# A nanobody on the helices of ribosomal protein uL22c

The target is large ribosomal subunit protein uL22c from Nitzschia: MKKLKKSTFTIKYIKMSPYKLRRVANQLKNCSYKQALKILEFSSYRAAFPLWKTLNSFVSNIIYQQNIKVDNIFIEQIFINEGPKQKKFRIASRGRIHKILKSTSHITMTLKYNI

The starting design is a 121-residue nanobody (VHH): QVQLVETGGGSVQAGDSLTLSCAASERTFSLILMGWYRQVPGKEREPVAALPSLFGITNYADSVEGRFTISRDNAKNTMYLRMSSLKPEDTAVYYCAAIVLRSFYELEQYWGQGTQVTVSS

Predicted structure:
Amino acid sequence: MKKLKKSTFTIKYIKMSPYKLRRVANQLKNCSYKQALKILEFSSYRAAFPLWKTLNSFVSNIIYQQNIKVDNIFIEQIFINEGPKQKKFRIASRGRIHKILKSTSHITMTLKYNI
Amino acid sequence: QVQLVETGGGSVQAGDSLTLSCAASERTFSLILMGWYRQVPGKEREPVAALPSLFGITNYADSVEGRFTISRDNAKNTMYLRMSSLKPEDTAVYYCAAIVLRSFYELEQYWGQGTQVTVSS
Repeated sequence: MKKLKKSTFTIKYIKMSPYKLRRVANQLKNCSYKQALKILEFSSYRAAFPLWKTLNSFVSNIIYQQNIKVDNIFIEQIFINEGPKQKKFRIASRGRIHKILKSTSHITMTLKYNI
Repeated sequence: QVQLVETGGGSVQAGDSLTLSCAASERTFSLILMGWYRQVPGKEREPVAALPSLFGITNYADSVEGRFTISRDNAKNTMYLRMSSLKPEDTAVYYCAAIVLRSFYELEQYWGQGTQVTVSS
């Protein structure tokens, strides 16, 4: 009897805004691992690379723990939460210091697979 | 085409330390994860420690957490497992494993031949 398993993973503090990540991540919902890789390979958005890294990191963890074939892995859910903003300081004209806030994000994926 | 060679196994006394090495014979920039499994005769192979190359946190089995440390020397393409405070229960064949991205869509797992670790009381 095949058993359906789900694993949920989160990577925190990605240095990219949730908006930029969501526009690519939304295309990955309900895709197989292989379909998702094709979407990420052909995407022109910069957000494709952090999502590619995240997806492969999570899938490799499943393969390591469960020893299963990659074509059995499916993205059931993916969402992006806002992380804390990073404070940056730049020296502006006449020696003034400007505070700049850079967005961060948390990527969460639920992957389902059969054992 | 990835070959993994484990070294550093042997016999030691309980409480001793031992360091295992795993050298990868091929330079692949698509190395996604390297890790160690161990197998006691009559039991299934179990994960011990893993070191992701991309995002992720080093992962240890509960039974070895705090005693074992996994690390990697990227210049030598070599992974290490430092095993401290060894117990007789740690006696097993230790296997190095690597997960690589061979092409756009192929994650494949490769195994070493294993190295015996024996811990006497």

Numbering runs sequentially along each chain, without an antibody scheme. Every structure here is computed, and every binding outcome is a prediction drawn from a modeled interface rather than a measurement.

The nanobody sits mainly on the target's helices. Its framework residues W36, Y37, P47, V48 and A49 gather around target Y64, and its CDR1 lies over target N56 and S60. CDR2 reaches target W52, K53 and the strand residues I11 and I14, while CDR3 stretches from target I63 across to L37, K38 and E41.

## CDR2 and CDR3 around target W52

For the first candidate, L54F+I99V, the interface is predicted to bind better than the start. Binder F54 keeps the leucine's packing on target W52 and K53, gives up N56 and adds a backbone hydrogen bond to S57. The shorter binder V99 still covers target S60 and I63 but leaves Y64. An aromatic ring plausibly suits the tryptophan and lysine stem, though either mutation could be responsible. Both are carried forward as the running best.

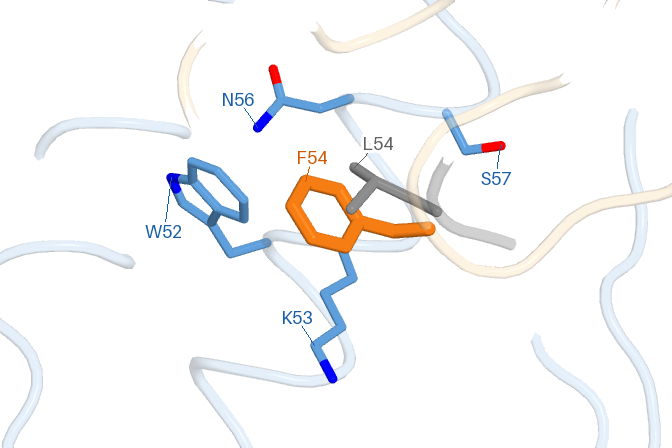
L54F near target W52, K53, N56 and S57, with the old side chain gray, the new one orange and the target's residues blue. Throughout, dashed lines are the polar contacts of just the one model drawn; the text goes by what most predictions agree on, which may be fewer bonds.

Given F55T, predicted binding drops. Binder F55 packs on target I11, I14, K53 and T54, whereas threonine only grazes S57. A small polar side chain probably leaves this largely nonpolar patch uncovered.

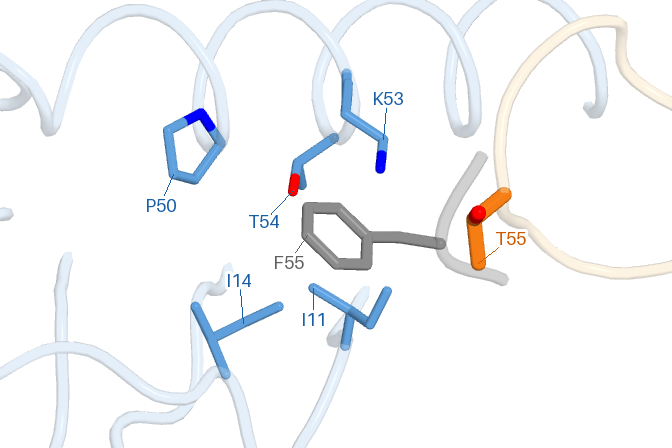
F55T near target I11, I14, P50, K53 and T54.

Binding-wise, P52N+Y105E+Q109R is impaired in the model. The nanobody adopts a different pose, with its N52 against target E41 and W52, its E105 on K15, and its R109 making little contact. Binder Y105 had packed on target L37, K38 and E41 and hydrogen-bonded to E41. A glutamate there would face a like charge, which may encourage the move.

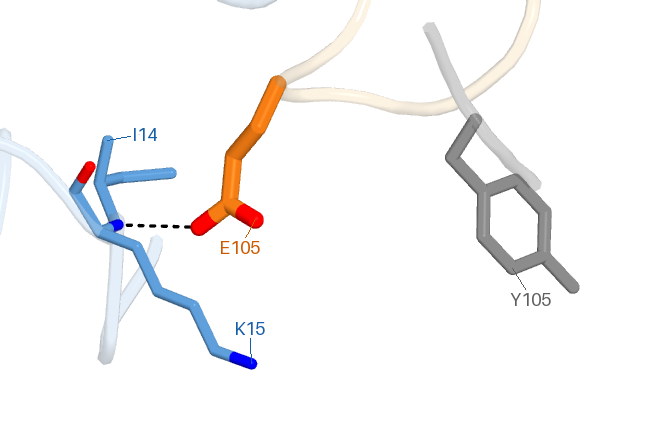
Y105E near target I14 and K15, with the old binder laid onto the new pose.

Upon F29L+A50L+P52Q+F55W, the complex is expected to form less readily. Binder Q52 and W55 add hydrogen bonds to target N61 and T54, L50 stays on Y64, and L29 is out of contact. Elsewhere, binder V48 loses its backbone bond to target Y64, and packing on I63 and K38 thins. The bulkier residues may disturb the overall fit.

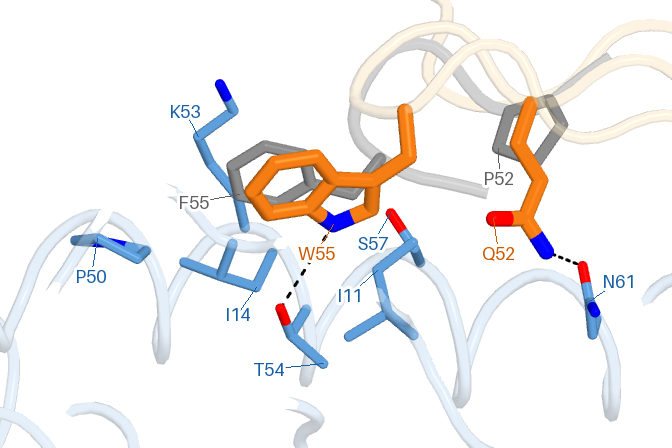
F55W and P52Q near target I11, I14, K53, T54, S57 and N61.

## The loops over target S60 and E41

Predicted binding by L33I+Y105S trails the running best by far. No reliable pose emerges, so only the old contacts can guide us. Binder L33 packs on target S60 and Y64, where isoleucine's earlier branching may fit badly, and serine cannot span the helix surface that binder Y105 covers.

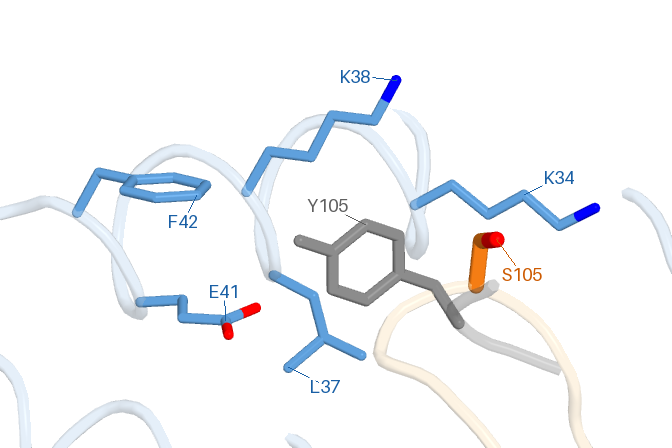
Y105S, laid onto the earlier design's pose, near target K34, L37, K38 and E41.

For P52Y+F55Y+F104E, the modeled interface binds much as before. Binder Y52 packs on target S57 and hydrogen-bonds to N61. Binder Y55 keeps the phenylalanine's packing and adds bonds to target T54 and the P50 backbone, while position 104 still just brushes target K34. The new bonds may only repay the cost of taking polar groups out of water. The running best stays.

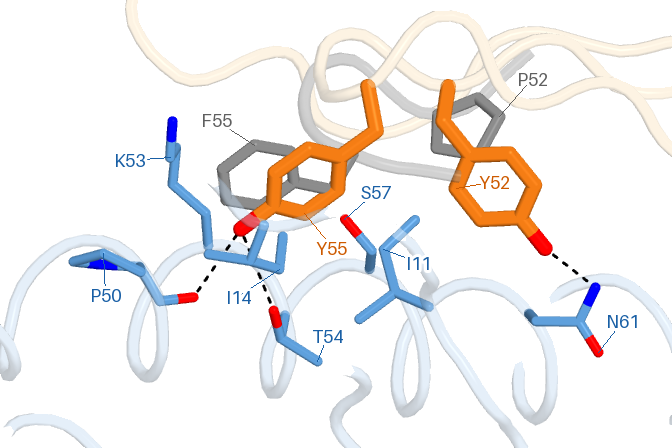
F55Y and P52Y near target I11, I14, P50, T54, S57 and N61.

Given L33I+F54I+V99E+Y105Q, predicted binding drops steeply. The model cannot place this candidate with confidence. It removes the binder's rings from target W52 and L37 and puts a charge where binder V99 meets target I63. Any of these could hurt, as could the recurring L33I.

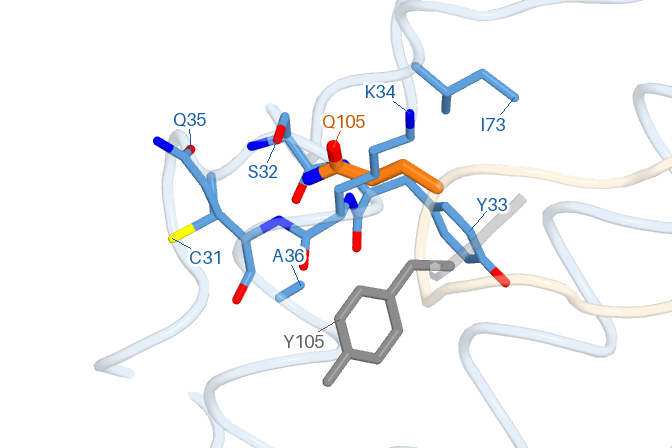
Y105Q, laid onto the earlier design's pose, near target Y33, K34, Q35 and A36.

I32T+L33Q+G35A is severely impaired in predicted binding. Binder T32 only skims target N56 and S60, and Q33 keeps S60 but loses Y64. Binder A35 now packs on that tyrosine, while binder W36 loses its backbone bond to it. A polar glutamine and an added methyl may unsettle the Y64 pocket, but their effects cannot be separated.

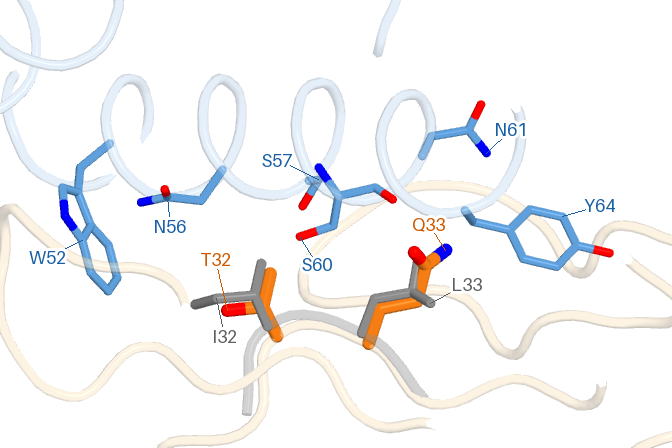
L33Q and I32T near target N56, S57, S60, N61 and Y64.

## The CDR1 edge and the target's strand patch

Upon F29Y, the complex is predicted to form about as readily. Neither ring at binder position 29 holds a steady contact, so the hydroxyl has no evident partner on the target.

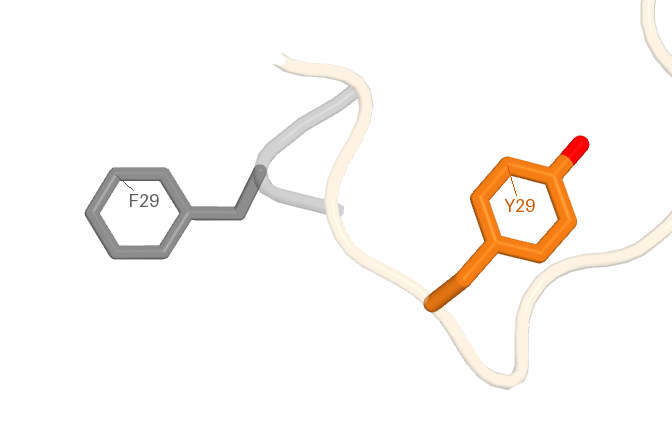
F29Y, with the old binder laid onto the new pose and no target residue close enough to draw.

Computed binding by F55V resembles that of the running best, which is retained. Binder V55 packs on target I11 and K53 and makes a backbone bond to S57, while giving up I14 and T54. Valine is close to threonine in shape, so the contrast with F55T suggests that nonpolar character matters more than size here.

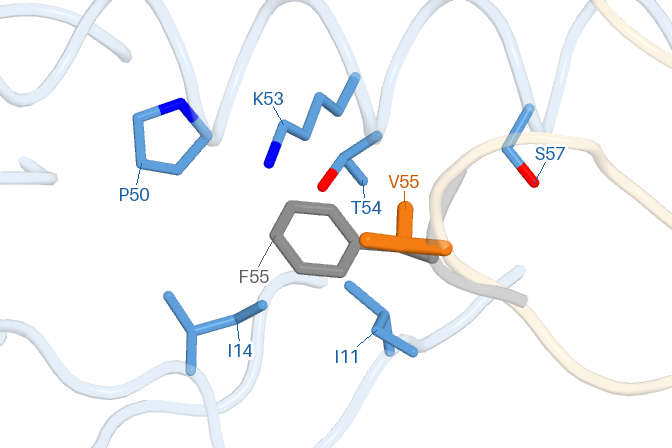
F55V near target I11, I14, K53, T54 and S57.

For L33K+F55L+N59S+L101I, the interface is predicted to bind far worse. There is no dependable pose to inspect. Since valine is tolerated at binder position 55, leucine seems a less likely culprit than a lysine replacing binder L33 against target Y64. Binder L101 had packed on target W52, and N59 made little contact.

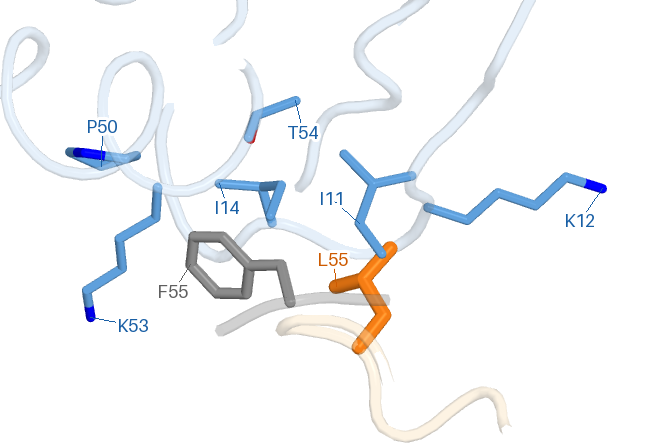
F55L, laid onto the earlier design's pose, near target I11, I14, K53 and T54.

Given F29L alone, predicted binding stays level. Binder position 29 again makes no lasting contact, so this mutation probably contributes little to the loss in the earlier candidate containing it.

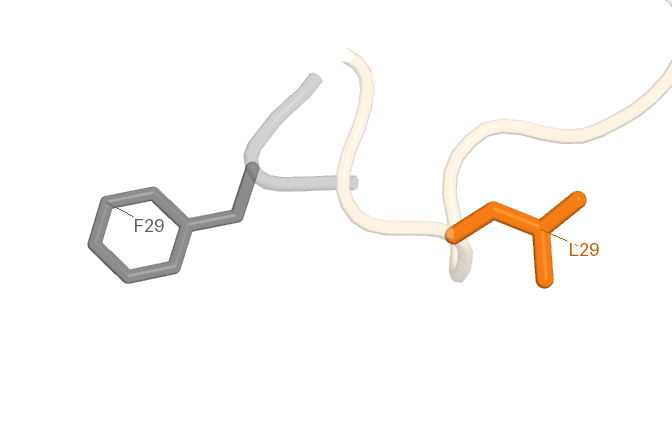
F29L, with the old binder laid onto the new pose and no target residue near enough to show.

Binding-wise, G56D is improved in the model, and it joins the running best. Neither glycine nor aspartate steadily touches the target, though neighboring binder F55 trades target I14 for S57. The contacts do not explain the gain. Aspartate might restrain the loop or complement the lysine-rich target at a distance.

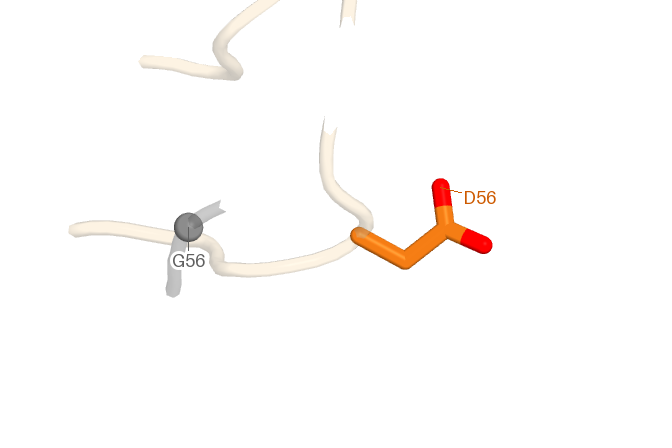
G56D, with the old binder laid onto the new pose and no target residue within drawing range.

## CDR3 along the target's helices

Upon N59K+Y105R+L107R, the complex is expected to form far less readily. No trustworthy pose is found. Binder N59 had hydrogen-bonded to target N61, Y105 lay on K34, L37 and K38, and L107 nestled against Y33, V59 and I63. Positive charges plausibly suit neither those lysines nor that hydrophobic surface.

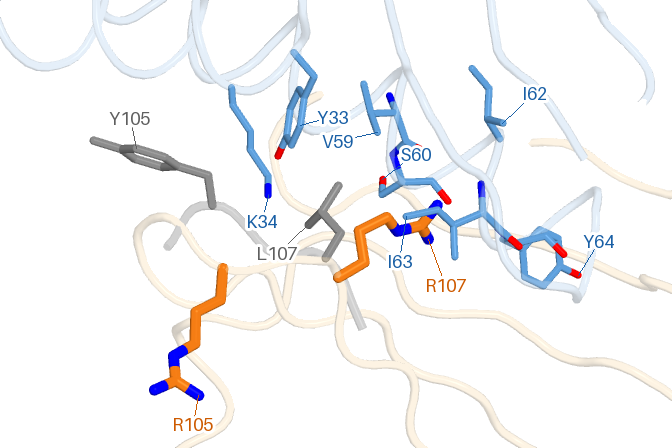
L107R and Y105R, laid onto the earlier design's pose, near target Y33, K34, V59 and I63.

Predicted binding by I32T+E106D+Q109L surpasses that of the running best, and all three mutations are kept. Binder T32 replaces packing on target N56 and S60 with a hydrogen bond to S60, a natural pairing of hydroxyls. Binder D106 lacks the glutamate's salt bridge to target K34, and L109 packs on N67 where glutamine met I63. No single mutation can take the credit, but the salt bridge appears dispensable, and I32T alone seems unlikely to explain its earlier candidate's loss.

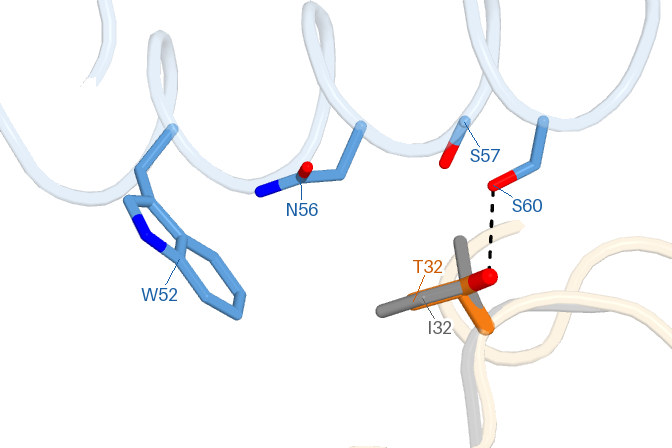
I32T near target W52, N56, S57 and S60.

For M34I+L101P, the modeled interface binds worse. Binder position 34 stays out of contact, whereas proline at 101 abandons the leucine's packing on target W52. That loss, perhaps with a distorted CDR3 backbone, is the likelier cause.

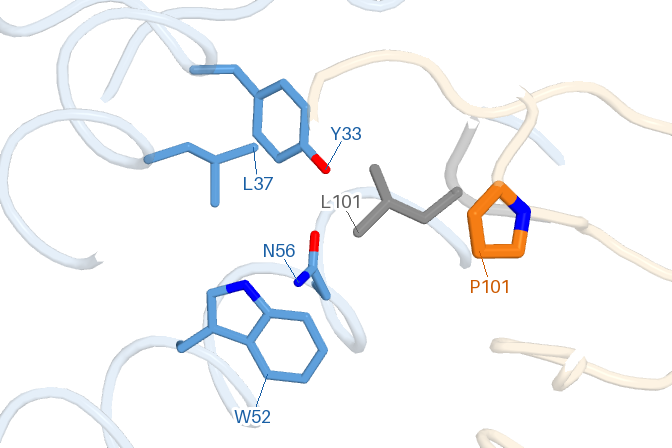
L101P near target Y33, L37, W52 and N56.

## CDR1 and CDR2 from target T54 to Q65

Given S30N+T32V+F55Y+F104Y, predicted binding stays level, and the running best stands. Binder V32 swaps the hydrogen bond for packing on target N56 and S60, and Y55 adds I14 and a bond to T54. Binder N30 is out of contact, and Y104 only grazes target K34. Once again, a candidate with tyrosine at 55 shows no net benefit.

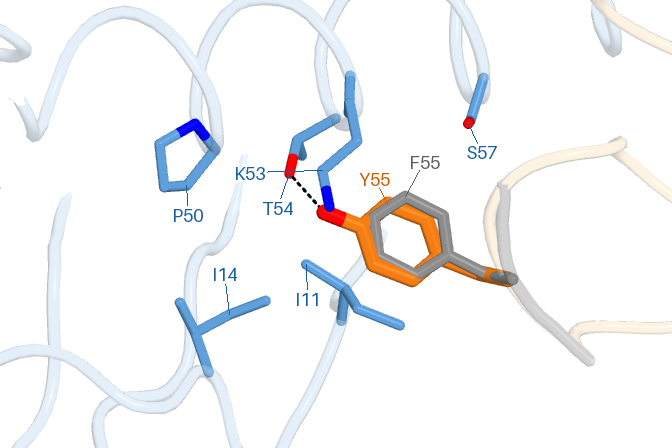
F55Y near target I11, I14, K53, T54 and S57.

Binding-wise, M34I+A50W+P52L+S53V is predicted to be improved, and it becomes the running best. Binder A50 packed only on target Y64, but W50 also covers Q65 and hydrogen-bonds to N61, although binder V48 loses its backbone bond to Y64. Binder L52 only brushes target S57, and I34 and V53 make no steady contact. Tryptophan, with its broad ring and hydrogen-bond donor, is the plausible contributor, though it is never tested alone.

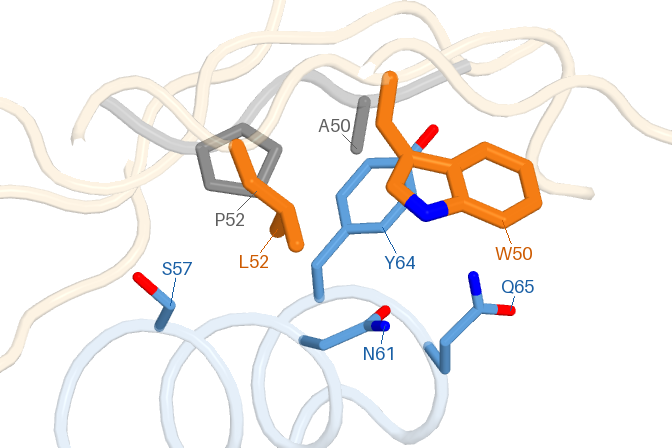
A50W and P52L near target S57, N61, Y64 and Q65.

## The whole interface

That last candidate is the overall best, with a confidently modeled interface and predicted binding far better than the start. It carries I32T+M34I+A50W+P52L+S53V+L54F+G56D+I99V+E106D+Q109L.

Its sequence is: QVQLVETGGGSVQAGDSLTLSCAASERTFSLTLIGWYRQVPGKEREPVAWLLVFFDITNYADSVEGRFTISRDNAKNTMYLRMSSLKPEDTAVYYCAAVVLRSFYDLELYWGQGTQVTVSS

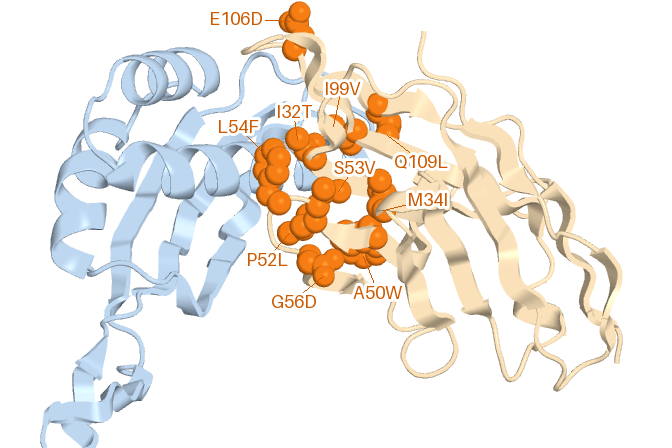
The final complex, with the target pale blue, the binder pale orange and side chains that differ from the start as orange spheres.

The predictions favor a binder that encloses target Y64, using L33, Y37, P47 and W50 for packing and the backbone at 36 and 49 for hydrogen bonds. Over target S60 they favor a compact V99, with threonine or valine at binder position 32. Target W52 appears to want nonpolar cover from binder F54 and L101, and the patch around target I11 and K53 accepts phenylalanine, valine or tyrosine at binder position 55. In CDR3, the favored arrangement keeps aromatic Y105 on target L37 and K38, and leucines at 107 and 109 beside target I63.

The models argue against threonine at binder position 55, proline at 101, and charges at 33, 99, 105 or 107. Every candidate that replaces binder L33 or Y105 is predicted to lose binding, although those mutations always come with others. Extra hydrogen bonds bring no reliable predicted gain, so the safer course is to preserve the nonpolar packing first.